# Nanobody substitutions at the interface with a bacterial antibiotic biosynthesis monooxygenase

Target, antibiotic biosynthesis monooxygenase: MKRVLMALLALAFAACGQQSKVDMQEKYEDRLVRLSKIEVYEEYLDEYLSFVGEVGRTSVEQEEGVLTLFSVQEKERPCHITILEIYADRAAYEHHIATPHFQKYKQGTLHMVKSLELCDGKALVPDMLIKNK

Starting nanobody binder, numbered sequentially: QVQLQESGGGLVQAGGSLRLSCAVSGSIFSINLMDWYRQAPGKQRELVASLTRGGTGHYADSVKGRFTITRDNAKNTVYLQMNSLKPEDTAVYYCHARKYEGPGGDRLAHYWGQGTQVTVSS

The two are predicted to dock like this:
Amino acid sequence: MKRVLMALLALAFAACGQQSKVDMQEKYEDRLVRLSKIEVYEEYLDEYLSFVGEVGRTSVEQEEGVLTLFSVQEKERPCHITILEIYADRAAYEHHIATPHFQKYKQGTLHMVKSLELCDGKALVPDMLIKNK
Amino acid sequence: QVQLQESGGGLVQAGGSLRLSCAVSGSIFSINLMDWYRQAPGKQRELVASLTRGGTGHYADSVKGRFTITRDNAKNTVYLQMNSLKPEDTAVYYCHARKYEGPGGDRLAHYWGQGTQVTVSS
Repeated sequence: MKRVLMALLALAFAACGQQSKVDMQEKYEDRLVRLSKIEVYEEYLDEYLSFVGEVGRTSVEQEEGVLTLFSVQEKERPCHITILEIYADRAAYEHHIATPHFQKYKQGTLHMVKSLELCDGKALVPDMLIKNK
Repeated sequence: QVQLQESGGGLVQAGGSLRLSCAVSGSIFSINLMDWYRQAPGKQRELVASLTRGGTGHYADSVKGRFTITRDNAKNTVYLQMNSLKPEDTAVYYCHARKYEGPGGDRLAHYWGQGTQVTVSS
């Protein structure tokens, strides 16, 4: 009831900043944001990079609710990979982990993973985009 | 929780053989990988061998062809058969388990034994 009233206030703005803040919170509040920090054994590094690339590409292309799986390899520690994961909501995450392409990645890389740390988080600027040129 | 207890360490001549055992509490089938690590004095702990639930073994280059990791599911026990032992194999050997837990296996748990000493004399 109060949120319907705030939509009407957006049309008659006396608190544009408040309406914009509420809209952003509602738009992004269900998102799951996570950093996956992965260390792999050196002998499996190249094979792991192929697996992580394939699952990331397939997931973003095929699953509307997988907003990004952006993987980064550290230059000074090449066996350390961090993945920024963003899902539209928990249901999108649960769908993702049940897909054949996720299971292929998970099962195929079991022996390659030396350590895994998952850090739940929040996007500080939720509408920030990677620019295309 | 997973508990691991090693046995079978000791003193052995170079060129000899030794078999380490690791007793696993509960069902070994709940564990994704069983590993052996070793730590020589003044060195970092290093992965020696891994065994997947499906029975595939993986080995460090320094032990390939000499060491074999196996398991006995009925006994909930993992073994490390060590042949052609060298003085460089002298270390504390640790049984270790990797278990993926949580939804989608999104947490990797590590369980360690207390270690067993292997000493290879020349």

All structures and changes in binding described here are computed predictions, not measurements.

## CDR3 beside target residues 113–116

The first mutant carries Leu108Gly in the binder's CDR3, where leucine rests against target Ser115 and Leu116. Predicted binding is greatly reduced relative to the starting design, which remains the reference (the best design so far). No reliable pose emerges, probably because glycine both removes packing against the target strand and loosens the loop.

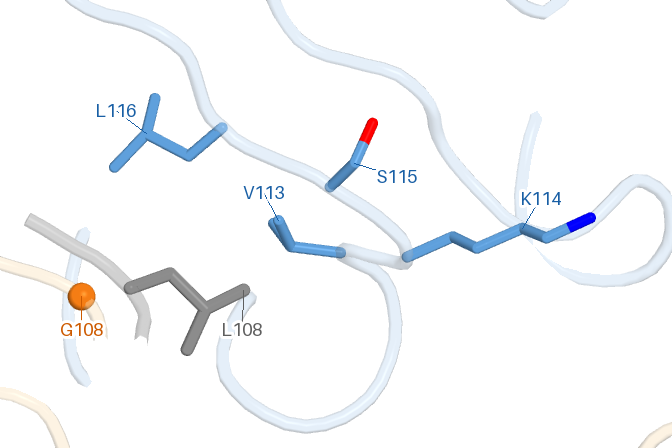
Leu108Gly overlaid on the reference pose, with the old residue gray, the new one orange and target Val113 to Leu116 blue. Each close-up shows one of several predicted models, with close polar atoms joined by dashes; a bond that most other predictions lack is treated as absent in the text.

Arg98Asp replaces a CDR3 arginine that contacts target Tyr41 and hydrogen-bonds to the backbone of target Val113. The mutant ranks far worse and is dropped. It cannot be placed with confidence, plausibly because the short, acidic aspartate cannot donate a side-chain hydrogen bond to a backbone carbonyl.

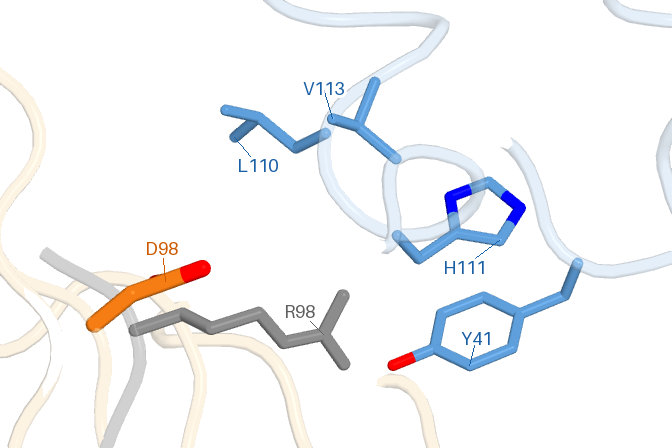
Arg98Asp overlaid on the reference pose, with target Tyr41, Leu110, His111 and Val113.

## CDR3 and the neighboring loops

Gly54Asp, at a CDR2 site without steady target contact, accompanies Asp106Glu in CDR3. Binder Asp106 forms a salt bridge with target Arg34, hydrogen-bonds to target Tyr93 and touches target Leu118. The pair outperforms the reference in silico and replaces it. Glu106 keeps the latter contacts and adds packing against target Tyr93, although the salt bridge is lost, as is a backbone hydrogen bond from binder Pro103 to that tyrosine. The longer acid may fit better, but Asp54, despite making no steady contact, could also contribute.

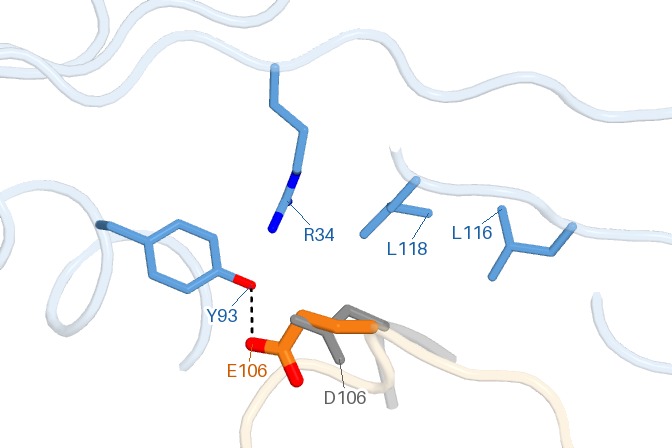
Asp106Glu with target Arg34, Tyr93, Leu116 and Leu118.

Leu33Gly and Gly105Phe alter a CDR1 leucine lying against target Leu110 and His111, and a CDR3 glycine whose backbone hydrogen-bonds to target Lys106. Together they are predicted to diminish binding sharply, and neither is kept. The binding pose is uncertain; lost hydrophobic contact, crowding by phenylalanine or both could be responsible.

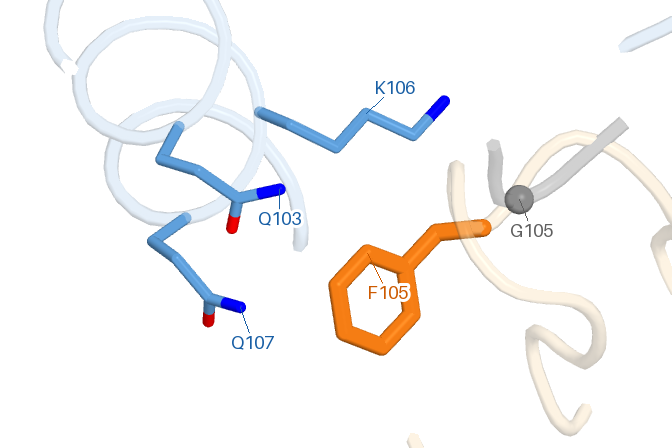
Gly105Phe with target Gln103, Lys106 and Gln107.

Arg107Ala shortens a CDR3 side chain that has no persistent contact with the target. This mutant ranks far worse than the reference and yields no dependable pose. Direct contacts do not explain the loss, though the arginine may help shape the loop.

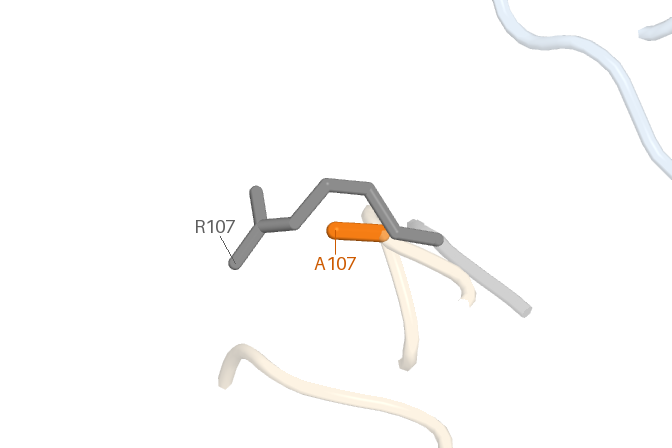
Arg107Ala, with no target residue close enough to draw.

Glu106Asn changes the binder glutamate that hydrogen-bonds to target Tyr93 and lies against that ring and target Leu118. Predicted binding is strongly reduced, so glutamate stays. The complex is not confidently modelled. Because the similarly sized aspartate supports a pose in the starting design, loss of negative charge is a likelier cause than shortening alone.

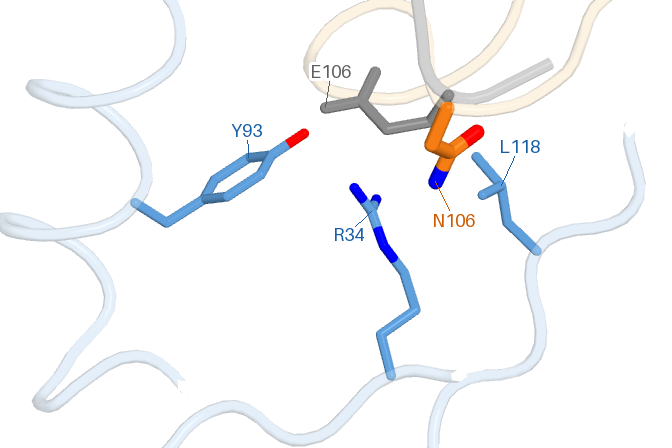
Glu106Asn with target Arg34, Tyr93 and Leu118.

Arg53Ser in CDR2 and Lys99Ile in CDR3 replace basic residues that do not steadily touch the target. The combination is predicted to boost binding greatly and becomes the reference. Neither new residue makes steady contact, but binder Arg98 gains packing against target Tyr41 (also seen in the starting design) and a hydrogen bond to the target His111 backbone. Binder Tyr100 gains one to the target Leu110 backbone. Ile99 may settle these neighbors, or the lower positive charge may help; the substitutions are not tested separately.

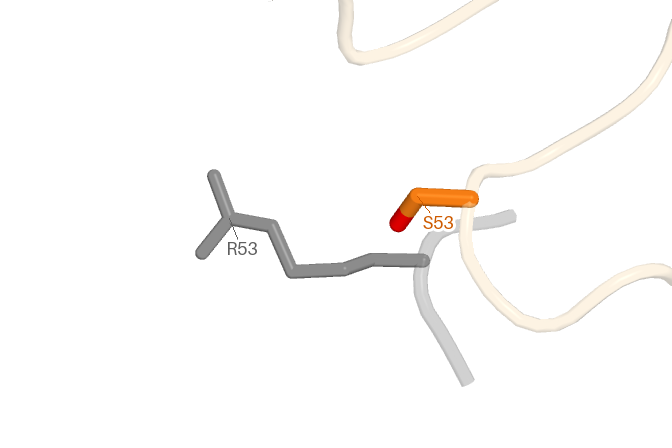
Arg53Ser, with no target residue near enough to show.

## CDR3 residues 100–109

Gly104Phe is paired with Glu106Tyr. Binder Gly104 only grazes target Tyr93, Ile97, Phe102 and Lys106, while the glutamate engages target Tyr93 and Leu118. The mutant underperforms heavily in silico and is discarded. No trustworthy pose is found, perhaps because the rings crowd the site or because the acid is missing.

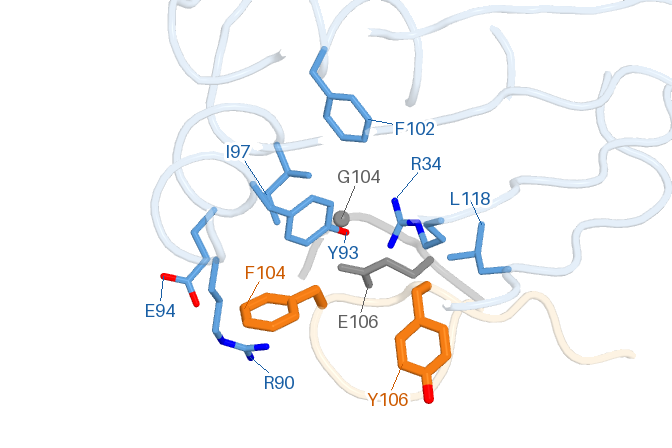
Gly104Phe and Glu106Tyr with target residues including Arg34, Tyr93, Ile97 and Phe102.

Glu106Tyr is next combined with Gly105Pro, at the glycine whose backbone bonds to target Lys106. Against the reference, this pair ranks far worse. Its placement is unresolved. Proline may forbid a backbone conformation open to glycine, but its effect cannot be separated from that of the tyrosine.

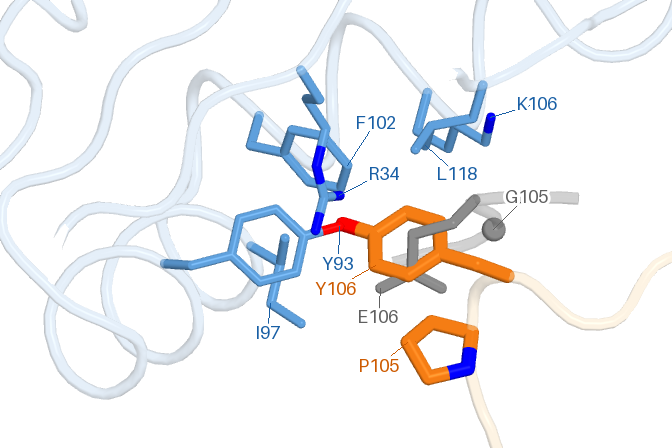
Gly105Pro and Glu106Tyr overlaid on the reference pose, with target residues including Arg34, Tyr93 and Lys106.

Ala109Leu enlarges a CDR3 residue with no lasting target contact. Predicted binding is improved, and the mutant is carried forward as the reference. Leucine makes no steady contact either, so the interface offers no direct explanation; better packing within the binder is one possibility.

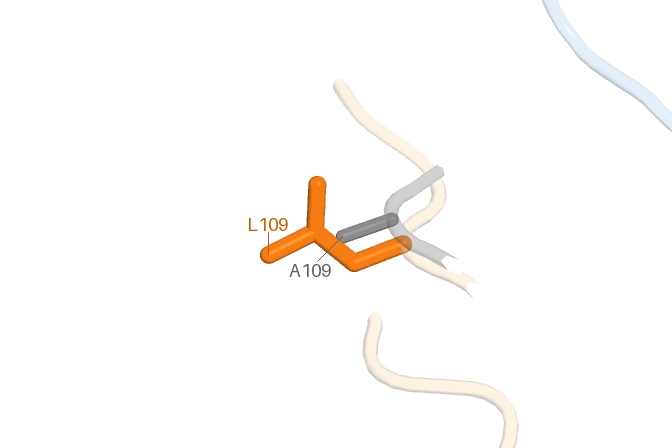
Ala109Leu, with no target residue within drawing range.

Tyr100Arg and Glu106Gln are introduced together. Binder Tyr100 lies against target Lys106 and Leu110 and bonds to the latter's backbone, while binder Glu106 meets target Tyr93 and Leu118. The substitutions are predicted to diminish binding severely and are not retained. The model settles on no reliable arrangement. Glutamine removes the charge as asparagine does, and loss of the aromatic ring may add to the cost.

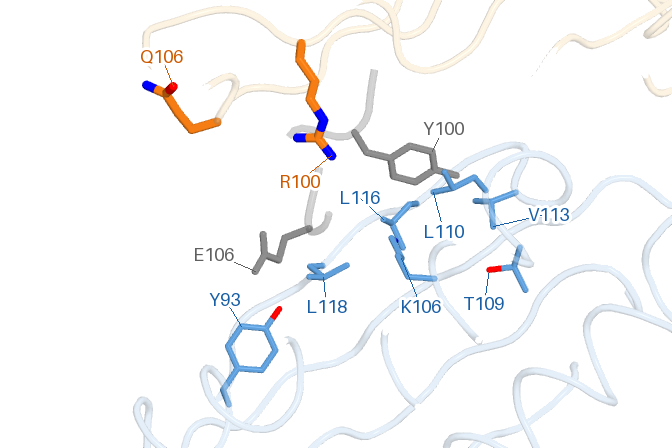
Tyr100Arg and Glu106Gln overlaid on the reference pose, with target residues including Tyr93, Lys106, Leu110 and Leu118.

Leu108Phe places a ring where binder leucine meets target Ser115 and Leu116. It underperforms the reference by a wide margin in silico. Phenylalanine keeps both contacts and also reaches target Lys114, so lost contacts do not account for the result. The shape of leucine may simply suit this strand better.

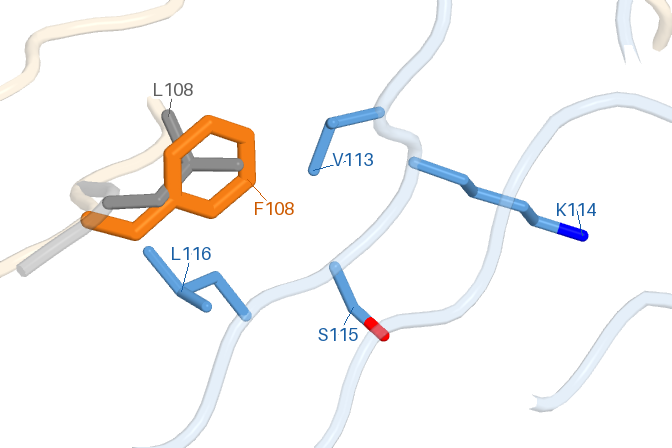
Leu108Phe with target Val113, Lys114, Ser115 and Leu116.

## The target's helical surface and adjoining strand

Leu33Phe changes the CDR1 contact with target Leu110 and His111, and comes with Arg98Glu. In the current reference, binder Arg98 touches target Tyr41 and His111 and hydrogen-bonds to the target backbone at Leu110, His111 and Val113. The mutant ranks far worse and is set aside. It lacks a convincing pose, as does Arg98Asp, suggesting that an acid is poorly suited to these carbonyls, although Phe33 may contribute.

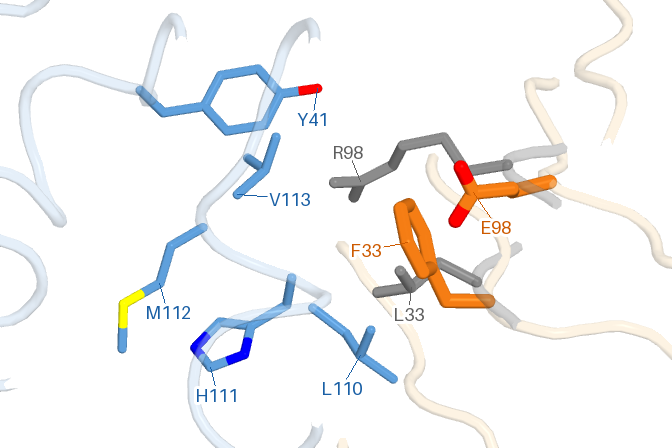
Leu33Phe and Arg98Glu overlaid on the reference pose, with target Tyr41 and Leu110 to Val113.

Leu33Phe is also tested with Gly104Ile, at the glycine that lightly brushes target Tyr93, Ile97, Phe102 and Lys106. Predicted binding is greatly reduced, leaving the reference in place. The binder's position is uncertain, and added bulk at either site could prevent a close approach.

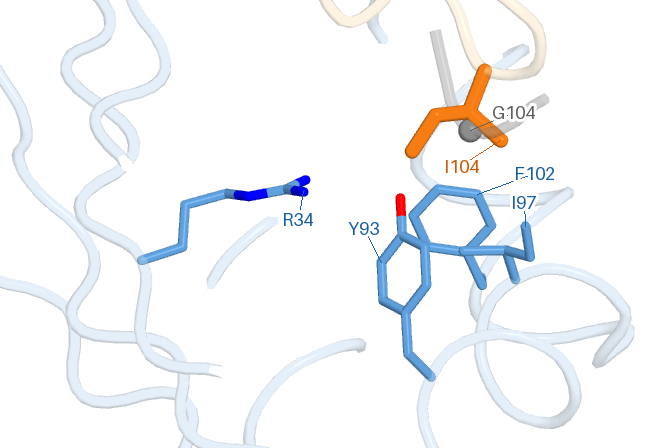
Gly104Ile with target Arg34, Tyr93, Ile97 and Phe102.

Gly105Glu and Glu106Tyr replace the glycine bonded to target Lys106 and the glutamate bonded to target Tyr93. In silico, the pair substantially underperforms the reference. Binder Glu105 keeps the backbone bond and leans against the lysine, while binder Tyr106 contacts target Arg34 and Leu118 but no longer engages Tyr93. Binder Pro103 loses contact with target Ile97, and binder Leu108 gains contact with target Val113. Disengagement from the helix bearing Tyr93 and Ile97 may outweigh the gains.

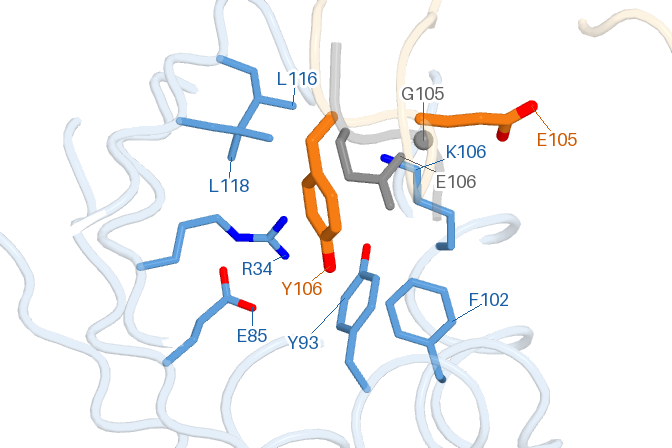
Gly105Glu and Glu106Tyr with target residues including Arg34, Tyr93, Lys106 and Leu118.

Thr52Ala trims a CDR2 residue in marginal contact with target His111, while Arg98Lys exchanges the arginine bonded to the target backbone at Leu110, His111 and Val113. This mutant ranks far worse and is not adopted. Ala52 has no steady contact. Lys98 touches target Leu110 and keeps the bonds to Leu110 and Val113, but loses Tyr41 and His111. Binder Leu108 gains target Val113, yet binder Leu47 and Glu106 lose packing against target Tyr41 and Tyr93, respectively, and binder Tyr100 loses its hydrogen bond. Positive charge alone may not replace arginine's broad, flat donor group, though Thr52Ala could share responsibility.

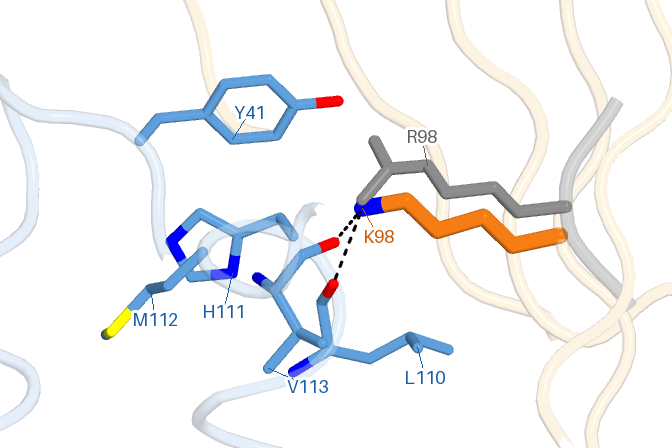
Arg98Lys with target Tyr41 and Leu110 to Val113.

Tyr100Lys replaces the binder tyrosine that covers target Lys106 and Leu110 and bonds to the leucine's backbone. It is predicted to diminish binding greatly, so tyrosine is retained. No pose is well supported. Lysine probably sacrifices aromatic packing while bringing a like charge close to target Lys106.

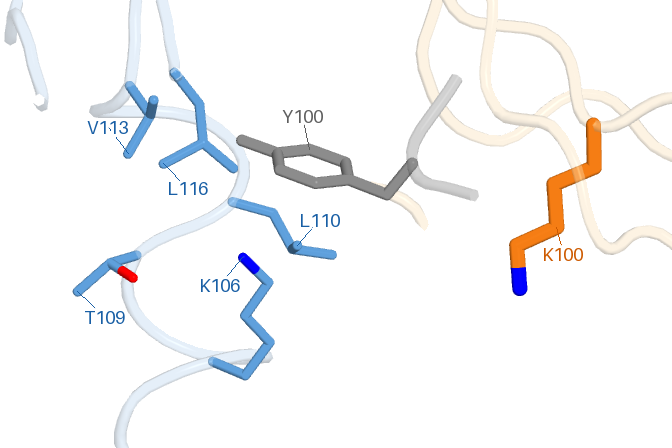
Tyr100Lys overlaid on the reference pose, with target residues including Lys106, Thr109 and Leu110.

Leu108Met and His110Glu alter the binder leucine beside target Ser115 and Leu116, and the binder histidine that hydrogen-bonds to the target Lys114 backbone. Predicted binding is much reduced relative to the reference. Methionine retains only the Ser115 contact, and glutamate has no steady partner. Binder Leu33 also loses target Leu110, while binder Arg98 loses target Tyr41 and its bond to target His111. Either substitution may loosen the hold on the strand and thereby shift neighboring contacts.

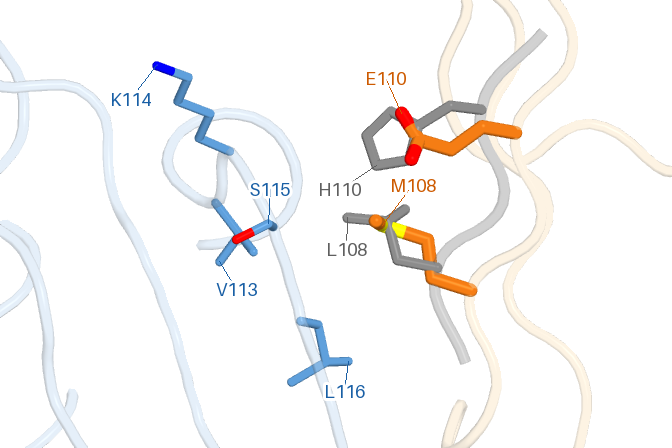
Leu108Met and His110Glu with target Val113 to Leu116.

## The interface as a whole

The best design carries Arg53Ser, Gly54Asp, Lys99Ile, Asp106Glu and Ala109Leu. It ranks far better than the starting design, and its interface is predicted with confidence.

Final sequence: QVQLQESGGGLVQAGGSLRLSCAVSGSIFSINLMDWYRQAPGKQRELVASLTSDGTGHYADSVKGRFTITRDNAKNTVYLQMNSLKPEDTAVYYCHARIYEGPGGERLLHYWGQGTQVTVSS

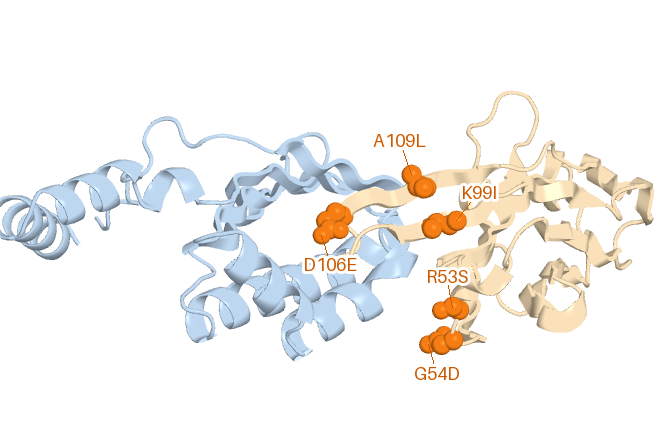
The final complex, with the target pale blue, the binder pale orange and side chains that differ from the start as orange spheres.

The predictions favor an interface carried mainly by CDR3. Arginine at binder position 98 supplies hydrogen bonds to the target backbone, and tyrosine at 100 covers target Lys106 and Leu110. An acid at 106, glutamate in the best design, engages target Tyr93 and Leu118, while leucine at 108 fits the strand at target Ser115 and Leu116.

Around these, binder Leu33 and His58 meet target His111, and framework Tyr37 and Leu47 meet target Tyr41. Binder Pro103 touches target Ile97, and binder His110 bonds to the target Lys114 backbone. Binder residues without steady contacts also matter: the predictions favor Arg107, Leu109 and the Ser53–Ile99 pair.

In the binder, they disfavor an acid at 98, lysine at 100, a neutral residue at 106, and glycine or phenylalanine at 108. They also favor keeping Leu33, Gly104, Gly105 and His110 and avoiding lysine at 98, although that evidence comes only from paired substitutions.